User: The target is the DUF2283 domain-containing protein from the Parcubacteria group.

Target sequence: MKRKFLKISYEPEADVLRIEMRRGKLYDTIELGNFIIHLDKNLKPLYMEILKAKDFLLKTNQSVLRQIKEPVAVL

Starting nanobody: QVQLQESGGGLVQAGGSLRLSCAVSGIIASSVDIYWYRQAPGKQRELVAIILVSGDAIYADSAKGRFTISRDNTKNTVYLQMDNLKPEDTAVYYCNAYYGFRSYWGQGTQVTVSS

Predicted starting complex, target first:
């Protein structure tokens, strides 16, 4: 049994964040907005590509960091 | 070993068309997603289109309705057909693939659209 592992890389020239979750043979691909998710024949994720990742990550990180510094009642 | 090589750029009048080619060697072009990017002087490189392993295509808003990405598996080549070109399409166009935890880029091909 192969150990599941996360490999995360950001490519600045492409502005793509890549997340490899498992090795395997690609069967299908789902595209949801800026997210591309590659699936095996059992519909389990193999790897994901996030397009235009710099803007997404900056906005998400700023929101999370603000909440860590000044916690809110509900997230 | 993995190599991408663009061709088909040139000078064209506004409203004209060009077809760019991305010749792929060292991997099977249908086994990876192939991206087209462009970079105008003084600007950041921006995505234009993607052809997925599935054969489905994704287009940036600036390309929708004018550009078509396709793949010819017998020639191991990806194409970008660009129609109704505008001066703002002037840029160096690059094809790109990610394989074996490495990103591969071609040398780029210049597209110049004159008004």
């Amino acid at each position: 049994m192969k150990r599941k592992f996360l490999k995360i890389s950001y490519e600045p020239e492409a502005d793509v964040l890549r997340i490899e979750m498992r090795r395997g043979k690609l069967y299908d691909t789902i595209e949801l907005g800026n997210f591309i998710i590659h699936l095996d024949k059992n519909l389990k994720p193999l790897y994901m590509e996030i397009l235009k990742a710099k803007d997404f990550l900056l906005k998400t990180n700023q929101s999370v960091l603000r909440q860590i510094k000044e916690p809110v009642a509900v997230l | 070993q993995v190599q991408l090589q663009e061709s088909g750029g040139g000078l064209v009048q506004a409203g004209g068309s060009l077809r760019l080619s991305c010749a792929v060697s060292g991997i099977i072009a249908s086994s990876v997603d192939i991206y087209w990017y462009r970079q105008a002087p003084g600007k950041q490189r921006e995505l234009v289109a993607i052809i997925l392993v599935s054969g489905d295509a994704i287009y940036a808003d600036s390309a929708k309705g004018r550009f078509t990405i396709s793949r010819d598996n017998t020639k191991n080549t990806v194409y970008l057909q660009m129609d109704n070109l505008k001066p703002e399409d002037t840029a160096v166009y690059y094809c790109n693939a990610y394989y074996g935890f490495r990103s591969y880029w071609g040398q780029g091909t210049q597209v110049t659209v004159s008004s």

Expert: All structures and binding effects here are computed predictions, not experimental measurements.

User: What does swapping the binder's serine 103 to lysine do?

Expert: The starting design, our first reference, has no reliable pose, so this CDR3 serine's contacts are unknown. The mutant scores below it and is no easier to place, leaving the cause unclear.

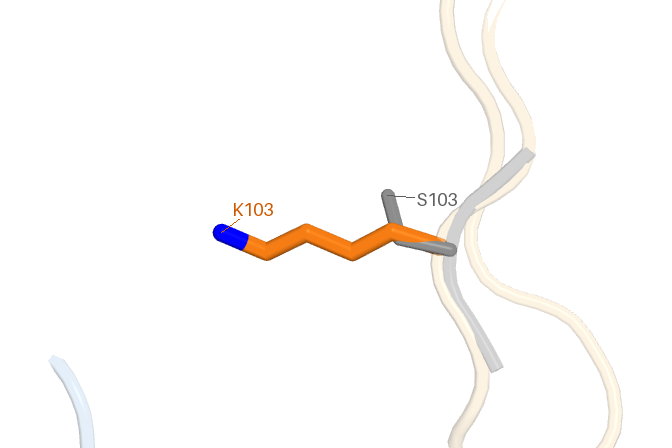
Serine 103 to lysine, old side chain gray and new orange, with no target residue (otherwise blue) near enough to draw. These views use one predicted model apiece and draw its polar contacts as dashes; the text follows the consensus of the predictions, so the two can differ.

User: And phenylalanine 101 to glutamate?

Expert: This CDR3 residue also has no assignable partners. The swap is expected to hurt, and no dependable pose emerges to explain why.

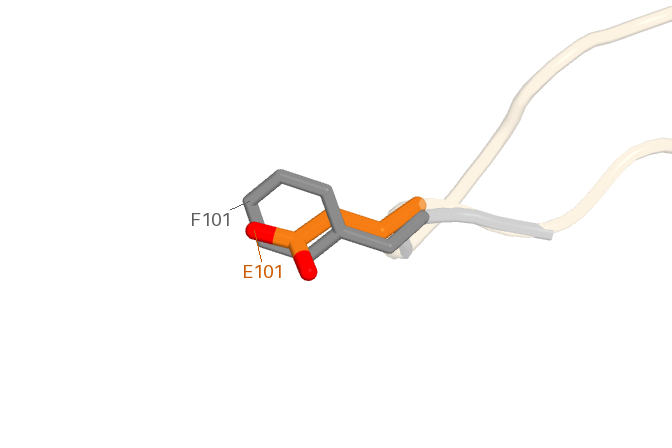
Phenylalanine 101 to glutamate, with no target residue in range.

User: What about alanine 57 to methionine with tyrosine 98 to lysine?

Expert: These lie in CDR2 and CDR3, with contacts unknown. The calculation disfavors the pair. Placement stays uncertain, and neither swap can be blamed alone.

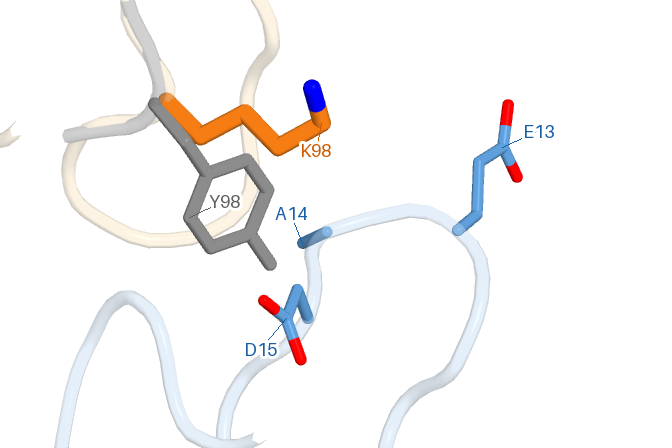
Tyrosine 98 to lysine, with target Glu13, Ala14 and Asp15.

User: And tyrosine 98 to phenylalanine with phenylalanine 101 to histidine?

Expert: Neither original CDR3 ring has known partners. This mutant scores above the start and becomes the reference. It adopts a defined pose, with Phe98 against the target's Arg18, Glu20 and Tyr47, and His101 hydrogen-bonding to that same glutamate. A plain ring beside a polar one probably suits this partly charged patch, though the swaps share the credit.

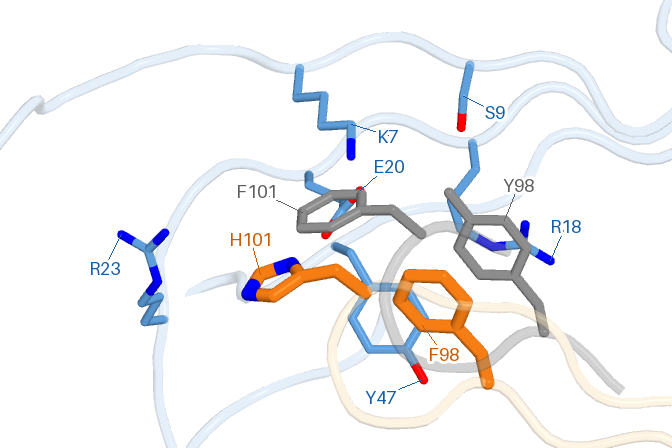
Tyrosine 98 to phenylalanine and phenylalanine 101 to histidine, with target Arg18, Glu20, Arg23 and Tyr47.

User: How about valine 32 to proline with phenylalanine 98 to leucine?

Expert: Val32 in CDR1 grazes target Leu26, while Phe98 rests on target Arg18, Glu20 and Tyr47. The mutant scores far below the reference and loses its defined pose. Proline may distort the loop, or leucine may poorly replace a flat ring.

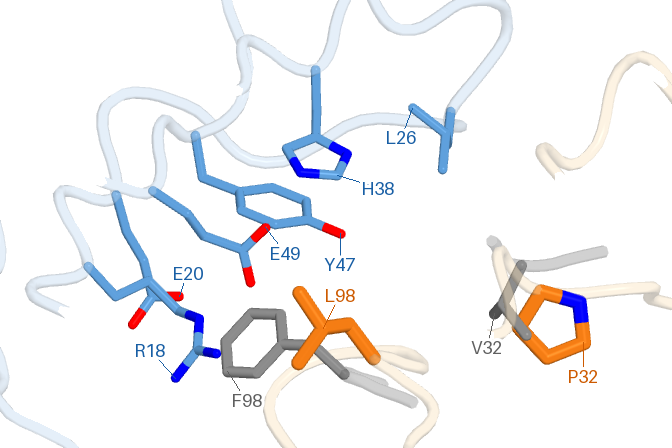
Valine 32 to proline and phenylalanine 98 to leucine, with target Arg18, Glu20, Leu26 and Tyr47.

User: And aspartate 56 to asparagine?

Expert: Asp56 in CDR2 makes no lasting target contact. The swap is strongly favored by the calculation and joins the reference. Asn56 makes none either, so contacts do not explain the gain. Removing a negative charge might ease repulsion from the target's acidic residues.

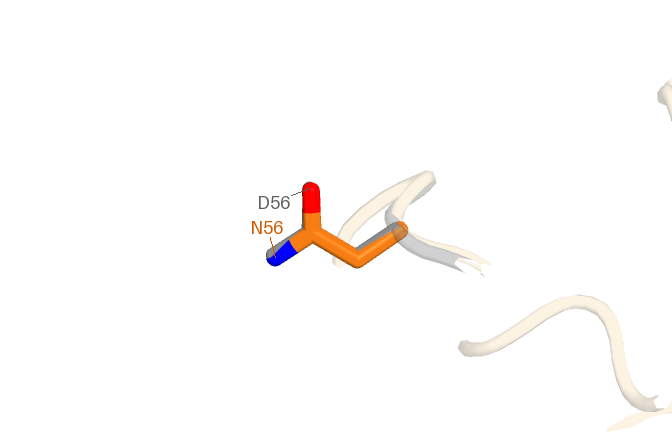
Aspartate 56 to asparagine, with no target residue in range.

User: What about aspartate 33 to methionine with phenylalanine 98 to tryptophan?

Expert: Asp33 in CDR1 hydrogen-bonds to target Thr29 and His38, and Phe98 meets target Arg18, Glu20 and Tyr47. The pair is predicted to destabilize the complex greatly. No reliable pose remains, perhaps through lost hydrogen bonds, an oversized ring, or both.

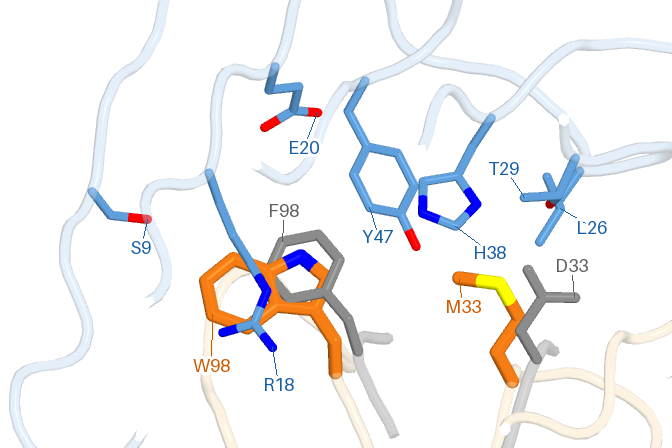
Aspartate 33 to methionine and phenylalanine 98 to tryptophan, with target Arg18, Glu20, Thr29, His38 and Tyr47.

User: And aspartate 33 to alanine?

Expert: Asp33 bonds to target Thr29 and His38, and shortening it is expected to hurt badly. Ala33 only brushes that histidine, and binder Arg45 loses its packing against target Ala14. A methyl group cannot hydrogen-bond, which likely explains the cost.

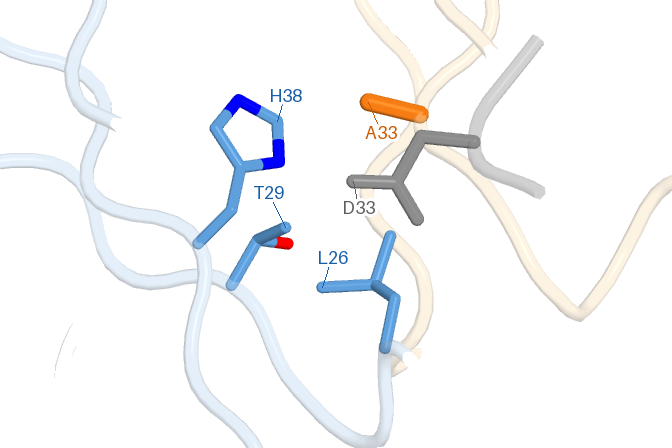
Aspartate 33 to alanine, with target Leu26, Thr29 and His38.

User: What about aspartate 33 to asparagine?

Expert: The same two hydrogen bonds are at stake. This mutant scores below the reference. Asn33 keeps both and adds packing against target Leu26, while binder His101 loses contact with target Phe5. Aspartate's charge may therefore matter beyond its shape.

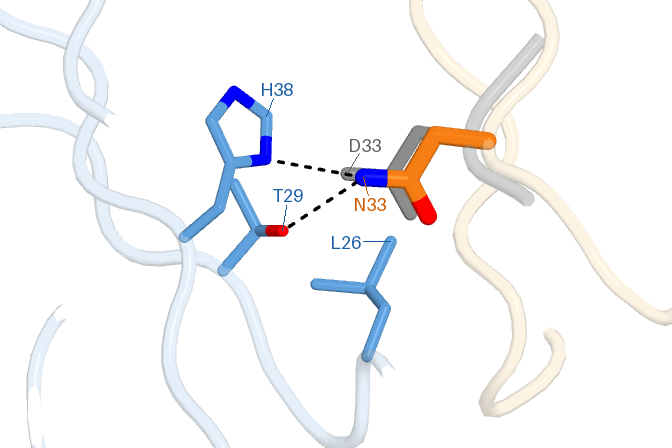
Aspartate 33 to asparagine, with target Leu26, Thr29 and His38.

User: How does serine 54 to asparagine fare?

Expert: Ser54 in CDR2 lightly contacts target Asp28. The calculation strongly disfavors the swap. Asn54 hydrogen-bonds to that aspartate and binder Arg45 gains a salt bridge to target Glu13, but binder Tyr35 and Arg45 lose packing against target Glu49 and Ala14, respectively. The longer side chain may shift the whole interface.

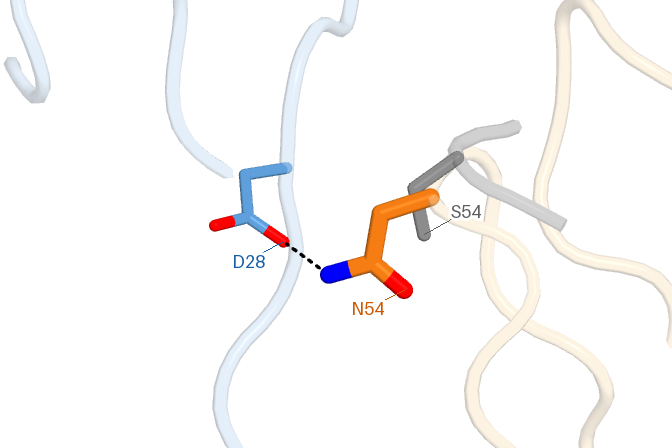
Serine 54 to asparagine, with target Asp28.

User: And isoleucine 50 to arginine with serine 54 to valine?

Expert: These CDR2 residues just reach target Ile36 and Asp28, respectively. The mutant scores far below the reference. Arg50 lies against target Ile36 and forms a salt bridge with target Glu31, which loses its packing with binder Ile58. Val54 grazes target Tyr27 and Asp28. Arginine may displace a useful contact, though either swap could be responsible.

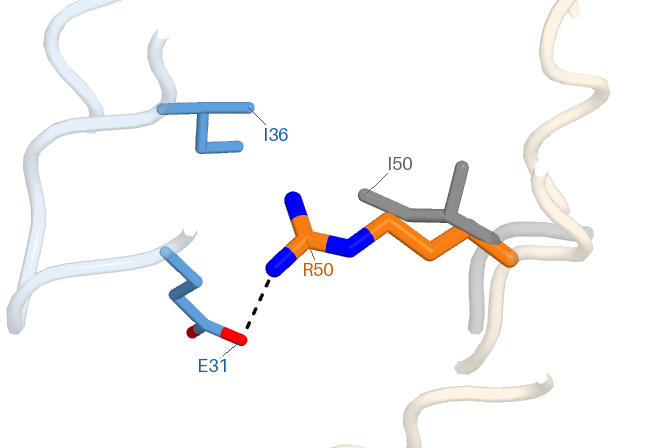
Isoleucine 50 to arginine, with target Glu31 and Ile36.

User: What about aspartate 33 to alanine with serine 54 to asparagine?

Expert: Asp33 bonds to target Thr29 and His38, while Ser54 skims target Asp28. Together the swaps are expected to hurt greatly. Ala33 only brushes target Leu26, Asn54 bonds to the backbone of target Tyr27, and binder Ile58 trades target Glu31 for Thr29. The new bond apparently cannot replace those lost.

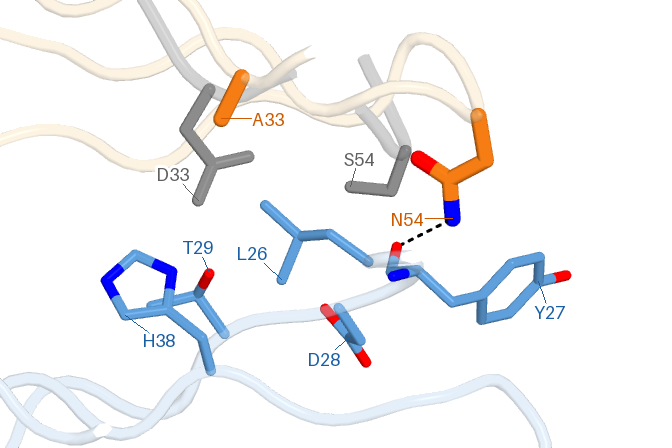
Aspartate 33 to alanine and serine 54 to asparagine, with target Leu26, Tyr27, Asp28, Thr29 and His38.

User: And leucine 52 to valine?

Expert: Leu52 in CDR2 sits against target Thr29. The swap is predicted to stabilize the complex and enters the reference. Val52 contacts target Asp28 and Thr29, binder Ser54 gains a hydrogen bond to that aspartate, and binder Ile58 adds packing against target Thr29 and Ile30. A shorter side chain probably lets the loop settle closer to this strand.

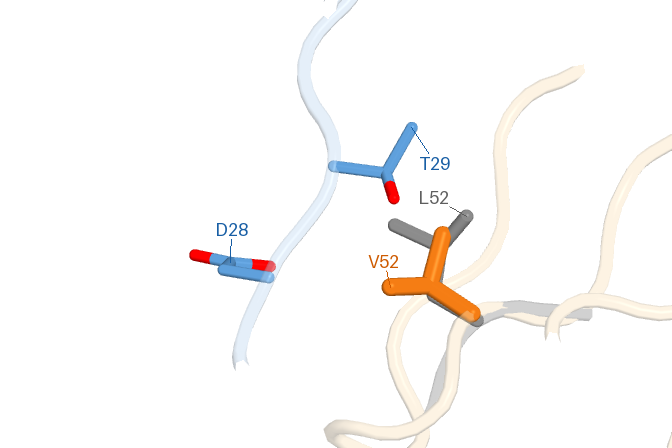
Leucine 52 to valine, with target Asp28 and Thr29.

User: How about aspartate 33 to tryptophan?

Expert: Asp33 still bonds to target Thr29 and His38. The mutant scores far below the new reference and cannot be placed reliably. The bulky ring likely fits this polar site poorly.

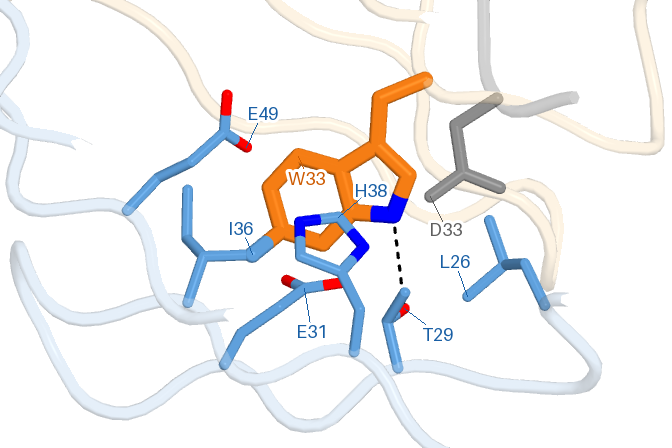
Aspartate 33 to tryptophan, with target residues including Leu26, Thr29 and His38.

User: What does aspartate 33 to alanine do on this reference?

Expert: It again removes the partner of target Thr29 and His38, and is disfavored by the calculation. Ala33 merely grazes target Leu26 and His38. Binder Val52 and Ser54 lose their hold on target Asp28, as does binder Val53 on target Tyr27, suggesting that Asp33 helps seat CDR2.

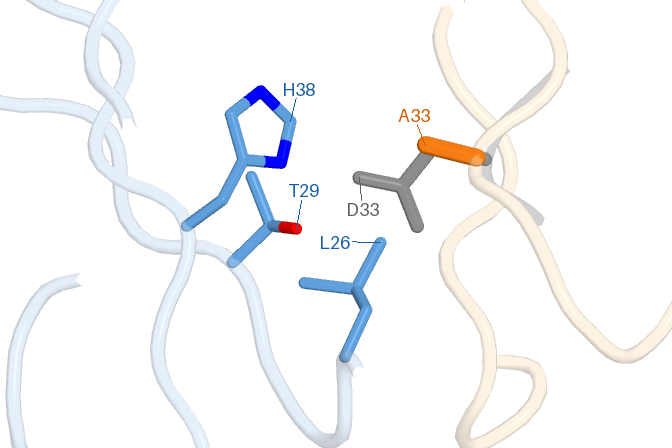
Aspartate 33 to alanine, with target Leu26, Thr29 and His38.

User: And phenylalanine 98 to asparagine?

Expert: The ring covers target Arg18, Glu20 and Tyr47. Replacing it is predicted to destabilize the complex severely, and the pose becomes uncertain. A small amide probably cannot supply the same broad packing surface.

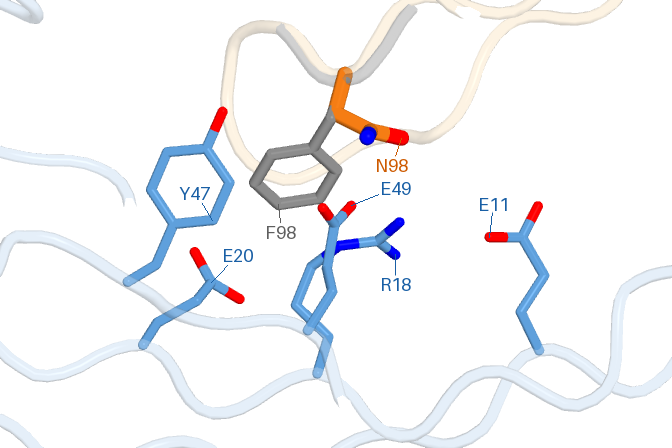
Phenylalanine 98 to asparagine, with target residues including Arg18, Glu20 and Tyr47.

User: What about serine 54 to tryptophan?

Expert: Ser54 now hydrogen-bonds to target Asp28. The swap is expected to hurt substantially. Trp54 leans on target Tyr27 instead, and binder Val52 loses its packing with target Asp28. As with asparagine, extra size may unseat the loop.

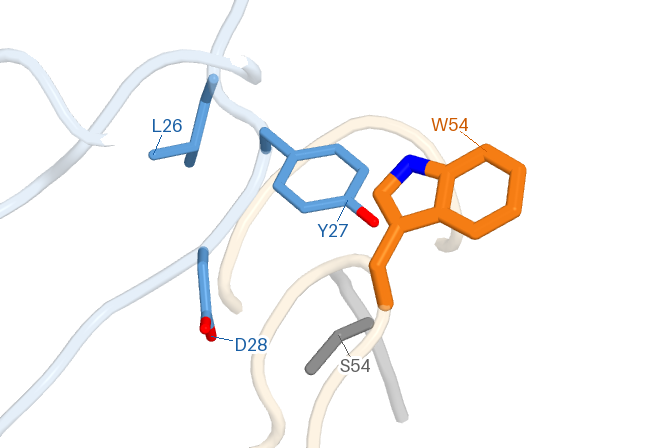
Serine 54 to tryptophan, with target Leu26, Tyr27 and Asp28.

User: And histidine 101 to valine?

Expert: His101 lies against target Phe5 and Glu20 and hydrogen-bonds to target Glu20 and Arg23. The mutant scores far below the reference. Val101 scarcely reaches the glutamate, probably being too short and nonpolar for this patch.

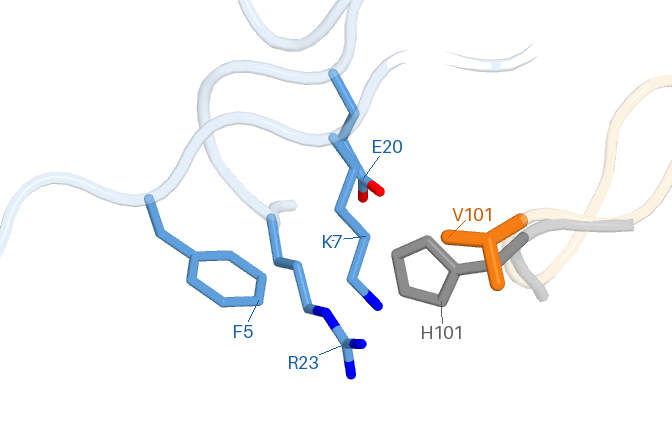
Histidine 101 to valine, with target Phe5, Lys7, Glu20 and Arg23.

User: How about isoleucine 58 to arginine?

Expert: Ile58 in CDR2 lies along target Thr29, Ile30 and Glu31. The calculation heavily disfavors the swap. Arg58 bonds to the backbone of target Thr29 instead, while binder residues 52 to 54 lose contacts with target Tyr27 and Asp28. Isoleucine's compact, nonpolar packing seems to hold the loop in place.

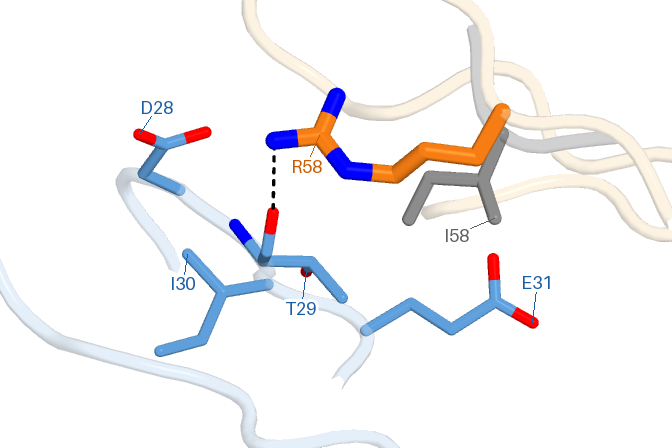
Isoleucine 58 to arginine, with target Asp28, Thr29, Ile30 and Glu31.

User: Which design is best overall?

Expert: It combines leucine 52 to valine, aspartate 56 to asparagine, tyrosine 98 to phenylalanine and phenylalanine 101 to histidine. It scores far above the start, with moderate confidence in its predicted interface.

Final sequence: QVQLQESGGGLVQAGGSLRLSCAVSGIIASSVDIYWYRQAPGKQRELVAIIVVSGNAIYADSAKGRFTISRDNTKNTVYLQMDNLKPEDTAVYYCNAFYGHRSYWGQGTQVTVSS

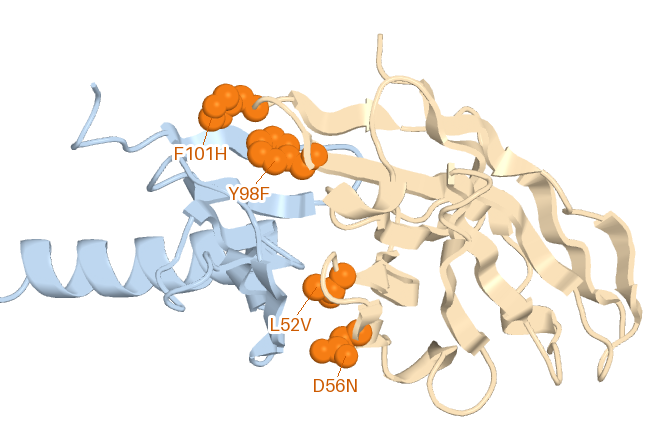
The final complex, target pale blue and binder pale orange, with side chains that differ from the start as orange spheres.

User: What does this target want from a binder?

Expert: The predictions favor aspartate at binder position 33 for target Thr29 and His38, phenylalanine at 98 for target Arg18, Glu20 and Tyr47, and histidine's polar ring at 101 for target Glu20 and Arg23. Along the target strand from Tyr27 to Glu31, they favor a compact CDR2, with valine at 52, serine at 54 and isoleucine at 58, plus neutral asparagine at 56, away from direct contact. Binder Tyr35 and framework residues such as Gln44, Arg45 and Trp105 add modelled contacts, though no swap tests them.

The predictions argue against replacing binder Asp33, removing the rings at 98 or 101, enlarging residue 54, or trading snug packing for a new hydrogen bond or salt bridge.